A nanobody against a putative pre-16S rRNA nuclease

The target was a putative pre-16S rRNA nuclease from Bacillota.

Target sequence: MQRKMGIDYGDKRIGIALTDALCIISSPYEVYQNKGIDDAISHIASLVKEYNVCEIAMGLPVNMDGTEGERAILHREIGEKIAIQTGVKVFYIDERLTSAEAEEILISSGVRREKRKELIDKISAQIILQTHIESKRGL

Starting nanobody, numbered sequentially along the chain: EVQLVESGGGLVQAGESLRLSCAASGSTSGIVFMGWYRQPPGKQREGVAAIFSGGRTSYAESVKGRFAISKANAKNTVYLQMNSLRPEDTAVYYCKVQQLLINYWGQGTQVTVSS

The predicted pose of the binder on its target:
Amino acid sequence: MQRKMGIDYGDKRIGIALTDALCIISSPYEVYQNKGIDDAISHIASLVKEYNVCEIAMGLPVNMDGTEGERAILHREIGEKIAIQTGVKVFYIDERLTSAEAEEILISSGVRREKRKELIDKISAQIILQTHIESKRGL
Amino acid sequence: EVQLVESGGGLVQAGESLRLSCAASGSTSGIVFMGWYRQPPGKQREGVAAIFSGGRTSYAESVKGRFAISKANAKNTVYLQMNSLRPEDTAVYYCKVQQLLINYWGQGTQVTVSS
């Protein structure tokens, strides 16, 4: 049985989400502490193998005007390294809407600012993955 | 805390329609998604359809084109319109609401589709 994975890559923390076994509904899975790109890729590859992941959706931090800056280029490079290491196709998901959605949920919930970071990482990864799933099924 | 009230199940013949509803009440801020799972006889619970806070939807392949999920704006109520029902759609249907990282489940409602 195969799953899909969502990744919210950050300099300090990496949010990871997985789908159910039918690849329909994403759920938050983990916040992994980022010890560097090689370690992050190795960790992701182990999860891909453990959960039989067939597709990866990775967040792409585009600028608000829709252009790709240095961070977006770096995320594409990391995603391509993941694809090479795992043999799994990586799809890139524009984070402008997904990040705003995650933050809106957390602000409306009244969660204190110091507790938001771990929640936003997990929820953002979940939303990135769900956006990918919806785009493939709803178009 | 979130409380869920489900309704709309029943017995129908193949080809007919049913509409399920699930109303979330209580402390409903921070909802990430509302959706439906089902548990067919002798099988594990599986996702059917979900609507996320931003309006995005997802459907199981087996129900795509036949089922439609929607959300009533002010009521935190999600609906599942089930058209062209088949015997294999027979299951207990569960509403699920995710608030932040916490999942709430409804009590389940039986849907039985006879040939």

All structures and binding effects described here are predictions from computation, and none was measured in an experiment.

With Q98S, the complex was predicted to be more loosely bound than that of the parent, the best design so far and here the starting nanobody. Gln98, in the binder's CDR3, had rested against the target's Pro28 and hydrogen-bonded to its Gln126. The variant could not be placed reliably on the target. Serine is polar too, but was probably too short to reach these partners.

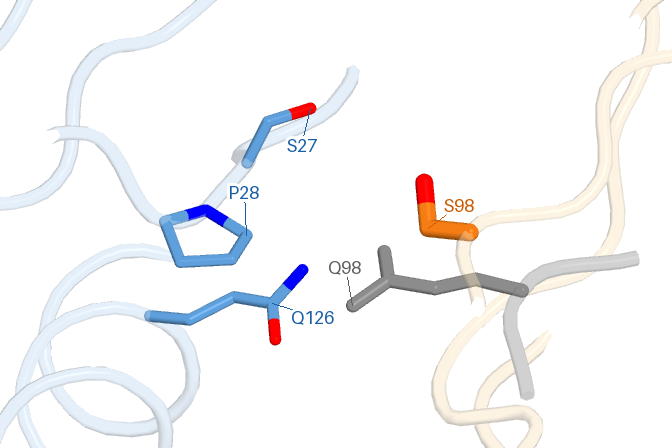
Q98S near the target's Pro28 and Gln126, with the old side chain gray, the new one orange and target residues blue. These views use one predicted model apiece and draw its polar contacts as dashes; a bond that most other predictions lack is treated as absent in the text.

The R56V variant seemed, in the model, to bind less strongly than the parent. The binder's Arg56, in CDR2, had formed salt bridges with the target's Glu101 and Glu134 and a hydrogen bond to its Thr131. Valine has neither the charge nor the reach for such contacts, which may explain why no dependable pose emerged.

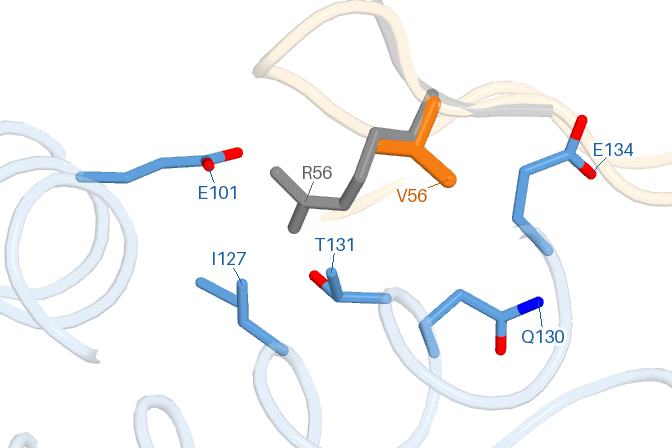
R56V with the target's Glu101, Thr131 and Glu134.

When S29A and R56D were present together, the binder's hold was expected to loosen. Ser29, in CDR1, had only grazed the target's Ser108 and Ser109, whereas Asp56 put a negative charge where arginine had paired with glutamates. The binding geometry became uncertain. Repulsion was a plausible cause, although the edits were not tested separately.

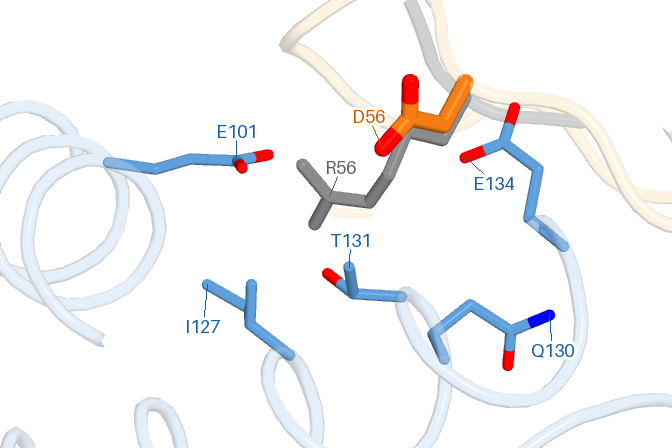
R56D near the target's Glu101 and Glu134, with the variant laid onto the parent's pose.

Once F52Q was introduced, the computed interaction weakened. The ring of Phe52, in the binder's CDR2, had lain against the target's Gln130, and the variant found no convincing placement. A flexible amide presumably could not replace that broad, nonpolar face, even beside a polar partner.

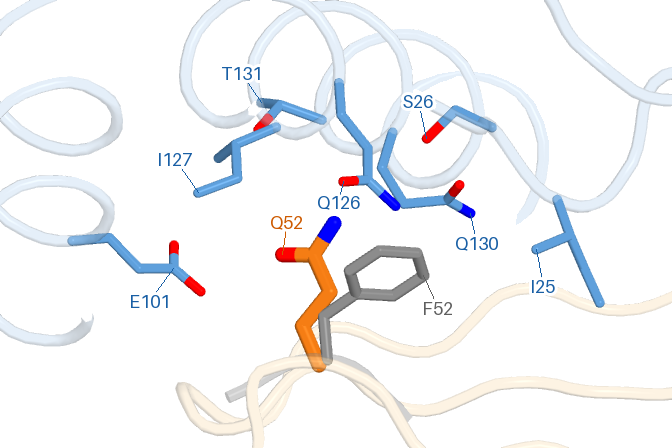
F52Q near the target's Gln126, Ile127 and Gln130, with the variant laid onto the parent's pose.

For the binder carrying V32F and R56V, predicted association was disfavored relative to the parent. Val32, in CDR1, had nestled against the target's Ile105 and Ile123, but the variant's position could not be established. R56V had already been unfavorable alone, so this design said little about the larger ring at position 32.

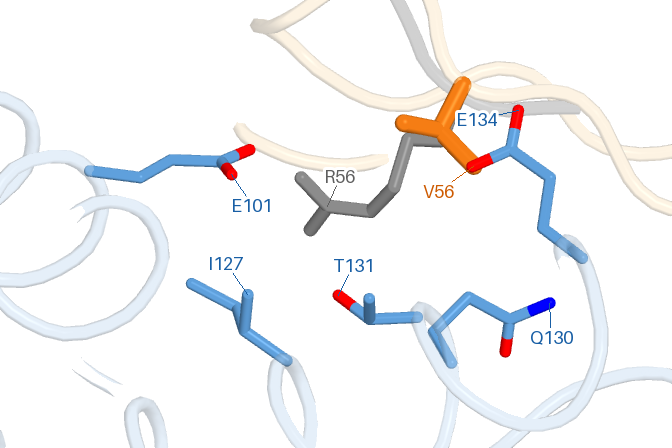
R56V near the target's Glu101 and Glu134, with the variant laid onto the parent's pose.

With G30N, the modelled complex seemed more tightly bound. Gly30, in CDR1, had only brushed the target's Ile105, Ser108 and Ser109. Asn30 made a main-chain hydrogen bond with Ser109, bonded through its side chain to the backbone of Ser109 and Gly110, and lay against Val111. An amide suits the end of a helix, where backbone groups are left without partners.

The interface also shifted elsewhere. The binder's Ser53 traded its packing on Ile105 for hydrogen bonds to that residue's backbone and to Ser108, while its Ser58 lost a bond to the backbone of the target's Ile24 and its Leu100 left Ser109. This design became the parent.

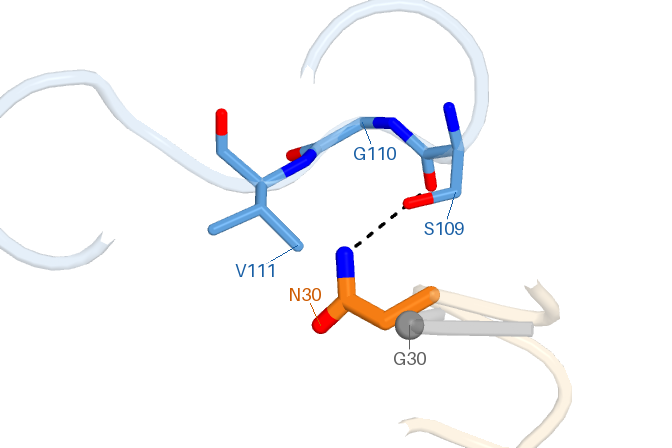
G30N with the target's Ser109, Gly110 and Val111, the old binder laid onto the new pose.

The variant with F52H and T57Y was predicted to bind far less strongly than the parent. The binder's Phe52 now lay against the target's Ile105, Ile127 and Gln130, while its Thr57 scarcely reached Glu134. No trustworthy pose was obtained. A smaller, more polar ring would suit the isoleucines poorly, in keeping with F52Q, but the bulky tyrosine may also have contributed.

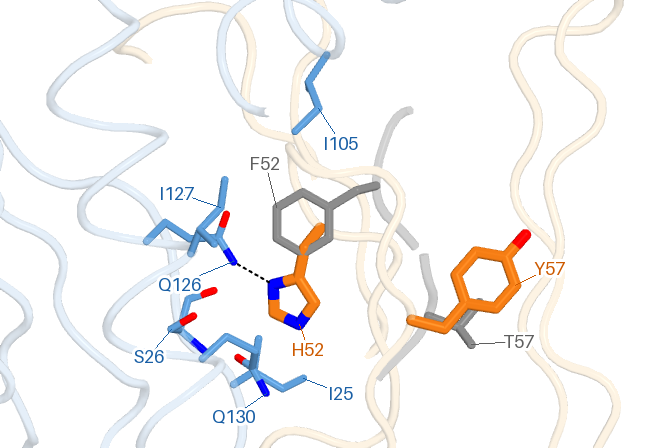
F52H and T57Y, with target residues including Ile105, Ile127 and Gln130.

With L101F in place, the binder's hold was expected to stay about the same. Leucine and phenylalanine at this CDR3 position both rested on the target's Pro28 and Lys122, and the binder's neighboring Leu100 gained contact with the target's Leu119. The site apparently accepted either hydrophobic shape. The parent was retained.

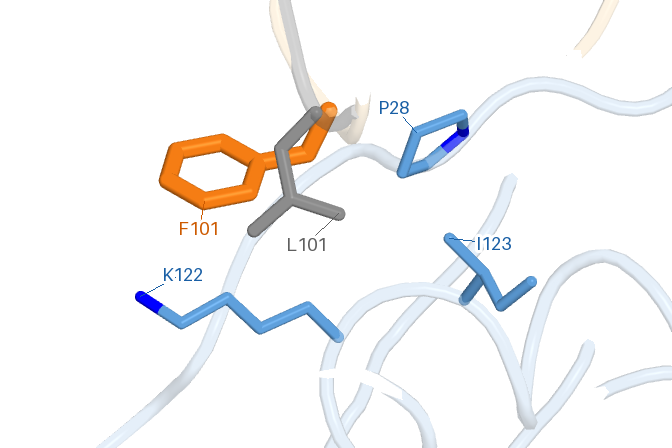
L101F with the target's Pro28, Lys122 and Ile123.

Once S53A and G54S were introduced into CDR2, the predicted interaction strengthened. Ala53 stayed against the target's Ser108 and Ser109 but gave up the hydrogen bonds that serine had made to Ile105 and Ser108. Ser54 lost glycine's backbone bond to Ser108 and settled against Glu104 and Ile105. Close fit along this helix may have mattered more than hydrogen bonds that water could equally supply. Neither edit could be credited alone, and both passed into the new parent.

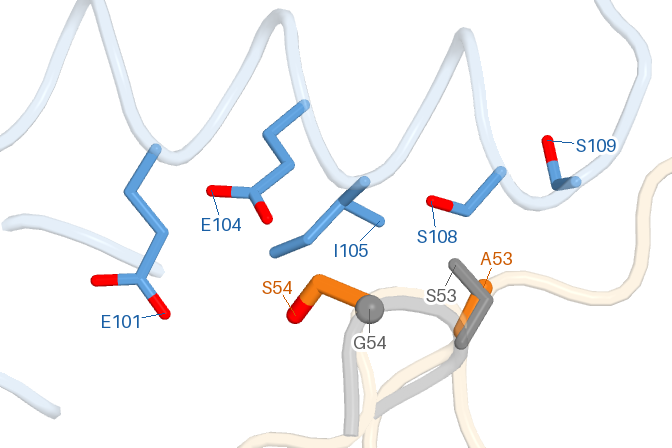
S53A and G54S with the target's Glu104, Ile105, Ser108 and Ser109.

For the binder carrying S54L and R56N, computed association was strongly disfavored relative to the parent. Leucine added bulk where the binder's Ser54 had met the target's Glu104 and Ile105, and neutral asparagine could not reproduce Arg56's salt bridges to Glu101 and Glu134. The pose was left unresolved. Crowding, loss of charge or both could have been responsible.

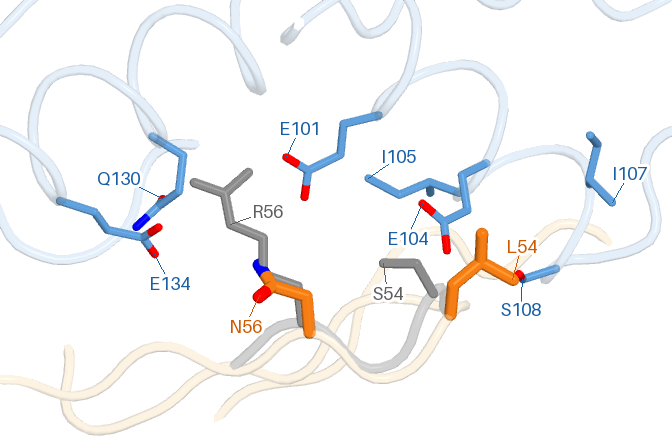
S54L and R56N near the target's Glu101, Glu104, Ile105 and Glu134, with the variant laid onto the parent's pose.

With S58V, the complex was predicted to be more tightly bound. Ser58, in the binder's CDR2, had been hydrogen-bonded to the target's Gln130 and Glu134, whereas valine simply leaned on Gln130. A compact nonpolar group can cover the carbon portion of a glutamine without the cost of stripping water from a hydroxyl, which may account for the gain. This design became the parent.

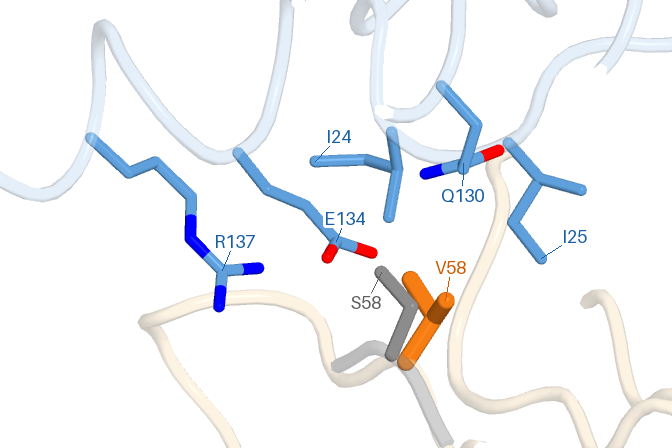
S58V with the target's Ile24, Gln130 and Glu134.

The variant with R56K and T57I seemed, by prediction, to bind less strongly than the parent. Lys56 kept the salt bridge to the target's Glu101 but lost the one to Glu134. Ile57 made no lasting contact, and the binder's Asn30 lost its side-chain bond to the backbone of Ser109. Arginine's broad guanidinium group probably spanned the glutamates better than lysine's amine, although a cost from T57I could not be excluded.

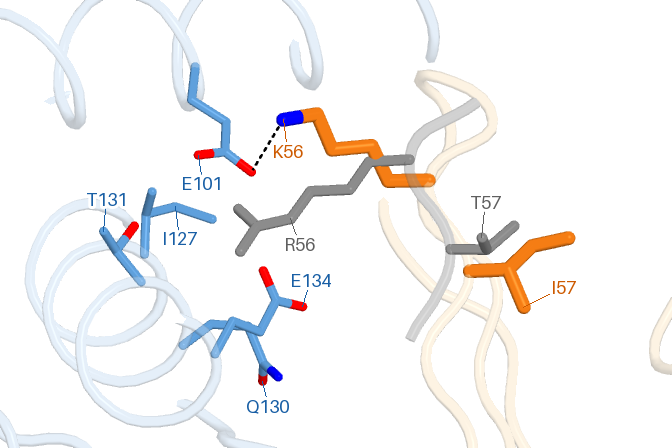
R56K and T57I with the target's Glu101, Thr131 and Glu134.

When V58L was present, the binder's modelled hold loosened greatly. Leucine kept valine's contact with the target's Gln130 and extended to Glu134, while the binder's Ser54 came away from the target's Ile105. The longer side chain may have nudged CDR2 out of position or shielded a carboxylate from water. Touching more of the target had brought no predicted benefit.

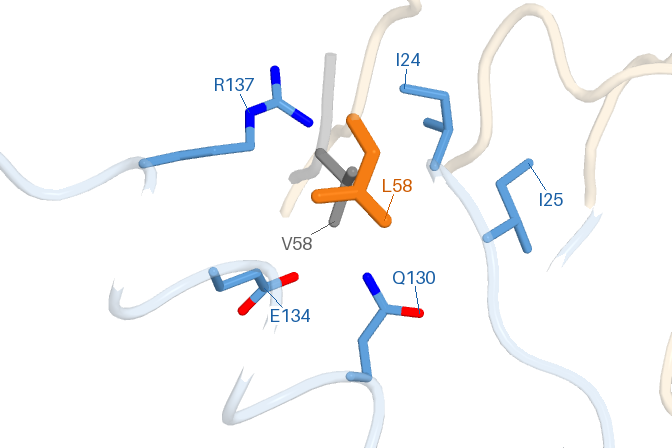
V58L with the target's Gln130, Glu134 and Arg137.

Once Q98E and L101F were introduced into CDR3, the computed interaction strengthened. Like glutamine, Glu98 rested on the target's Pro28 and hydrogen-bonded to its Gln126, and Phe101 kept leucine's contacts with Pro28 and Lys122. These unchanged partners did not explain the gain. L101F had been neutral in an earlier parent, which hinted at a role for the new carboxylate, but Q98E was never tested alone. Both edits were carried forward.

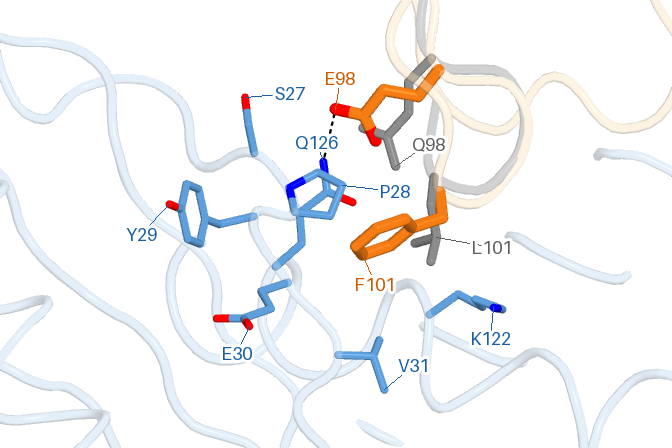
Q98E and L101F with the target's Pro28, Lys122 and Gln126.

For the binder carrying F33R, predicted association was much less favorable than for the parent. Phe33, in CDR1, had lain against the target's Ile25, and arginine exchanged this for a hydrogen bond to the backbone of Ser26. In the binder's framework, Tyr37 lost its contacts with the target's Asp20 and Ser27, and Gln44 parted from Ala21. Placing a charge at a hydrophobic contact appeared to unsettle the surrounding surface.

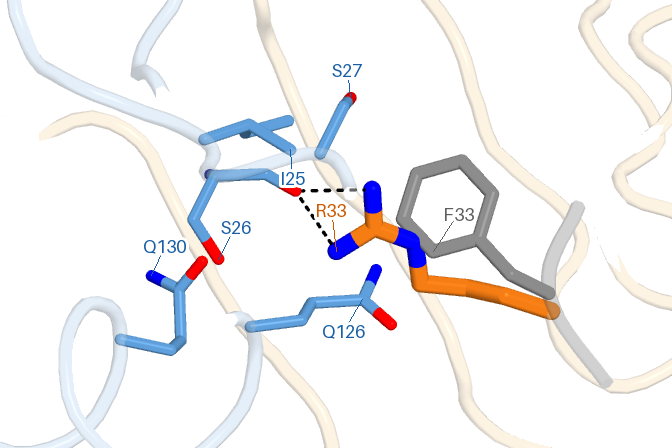
F33R with the target's Ile25, Ser26 and Ser27.

With V32F and L100F, the modelled complex seemed far more loosely bound. The binder's Val32 had touched only the target's Ile105, whereas Phe32 also reached Leu106, Ser109, Val111 and Ile123. Phe100, in CDR3, met the target's Leu119 just as leucine had. The added contacts did not account for the loss. Either ring may have been too large to fit without strain, and the parent was kept.

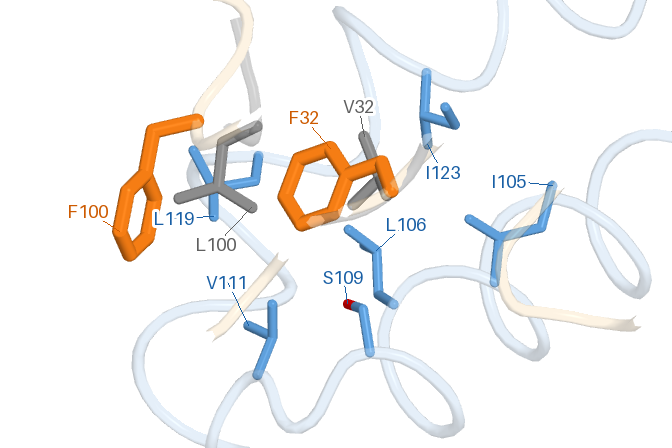
V32F and L100F with the target's Ile105, Val111, Leu119 and Ile123.

The best design overall carried G30N, S53A, G54S, S58V, Q98E and L101F. It had a confidently modelled interface and was predicted to bind far better than the starting nanobody.

Final sequence: EVQLVESGGGLVQAGESLRLSCAASGSTSNIVFMGWYRQPPGKQREGVAAIFASGRTVYAESVKGRFAISKANAKNTVYLQMNSLRPEDTAVYYCKVEQLFINYWGQGTQVTVSS

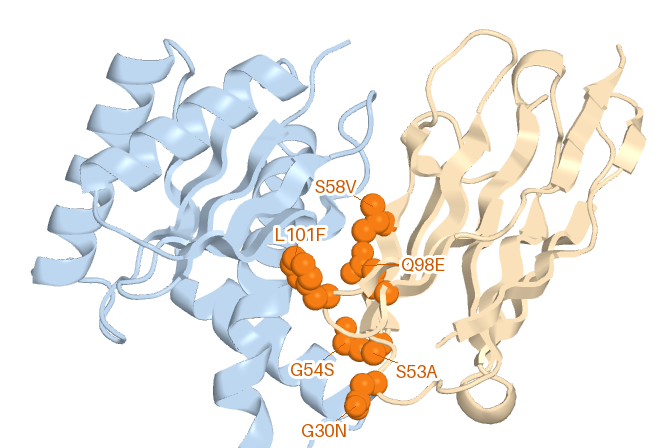
The whole final complex, with the target pale blue, the binder pale orange and the side chains that differ from the start as orange spheres.

Against this target, the predictions favored a binder with Arg56 spanning the target's Glu101 and Glu134, and Asn30 engaging the backbone around its Ser109. They favored phenylalanine at binder position 33, against Ile25, and at 52, against Ile105 and Ile127. Position 98 was best served by a polar side chain long enough to meet Pro28 and Gln126, with glutamate preferred in the company of Phe101, while position 101 accepted leucine or phenylalanine over Pro28 and Lys122.

Along the target's helices, the predictions favored compact binder residues: Ala53 and Ser54 as a pair, and valine at 58. They argued against replacing Arg56, shortening residue 98, putting polar or charged groups at 33 or 52, lengthening Val58 to leucine, and enlarging 32 and 100 together. In these models, a side chain's fit appeared to matter more than how many neighbors it touched.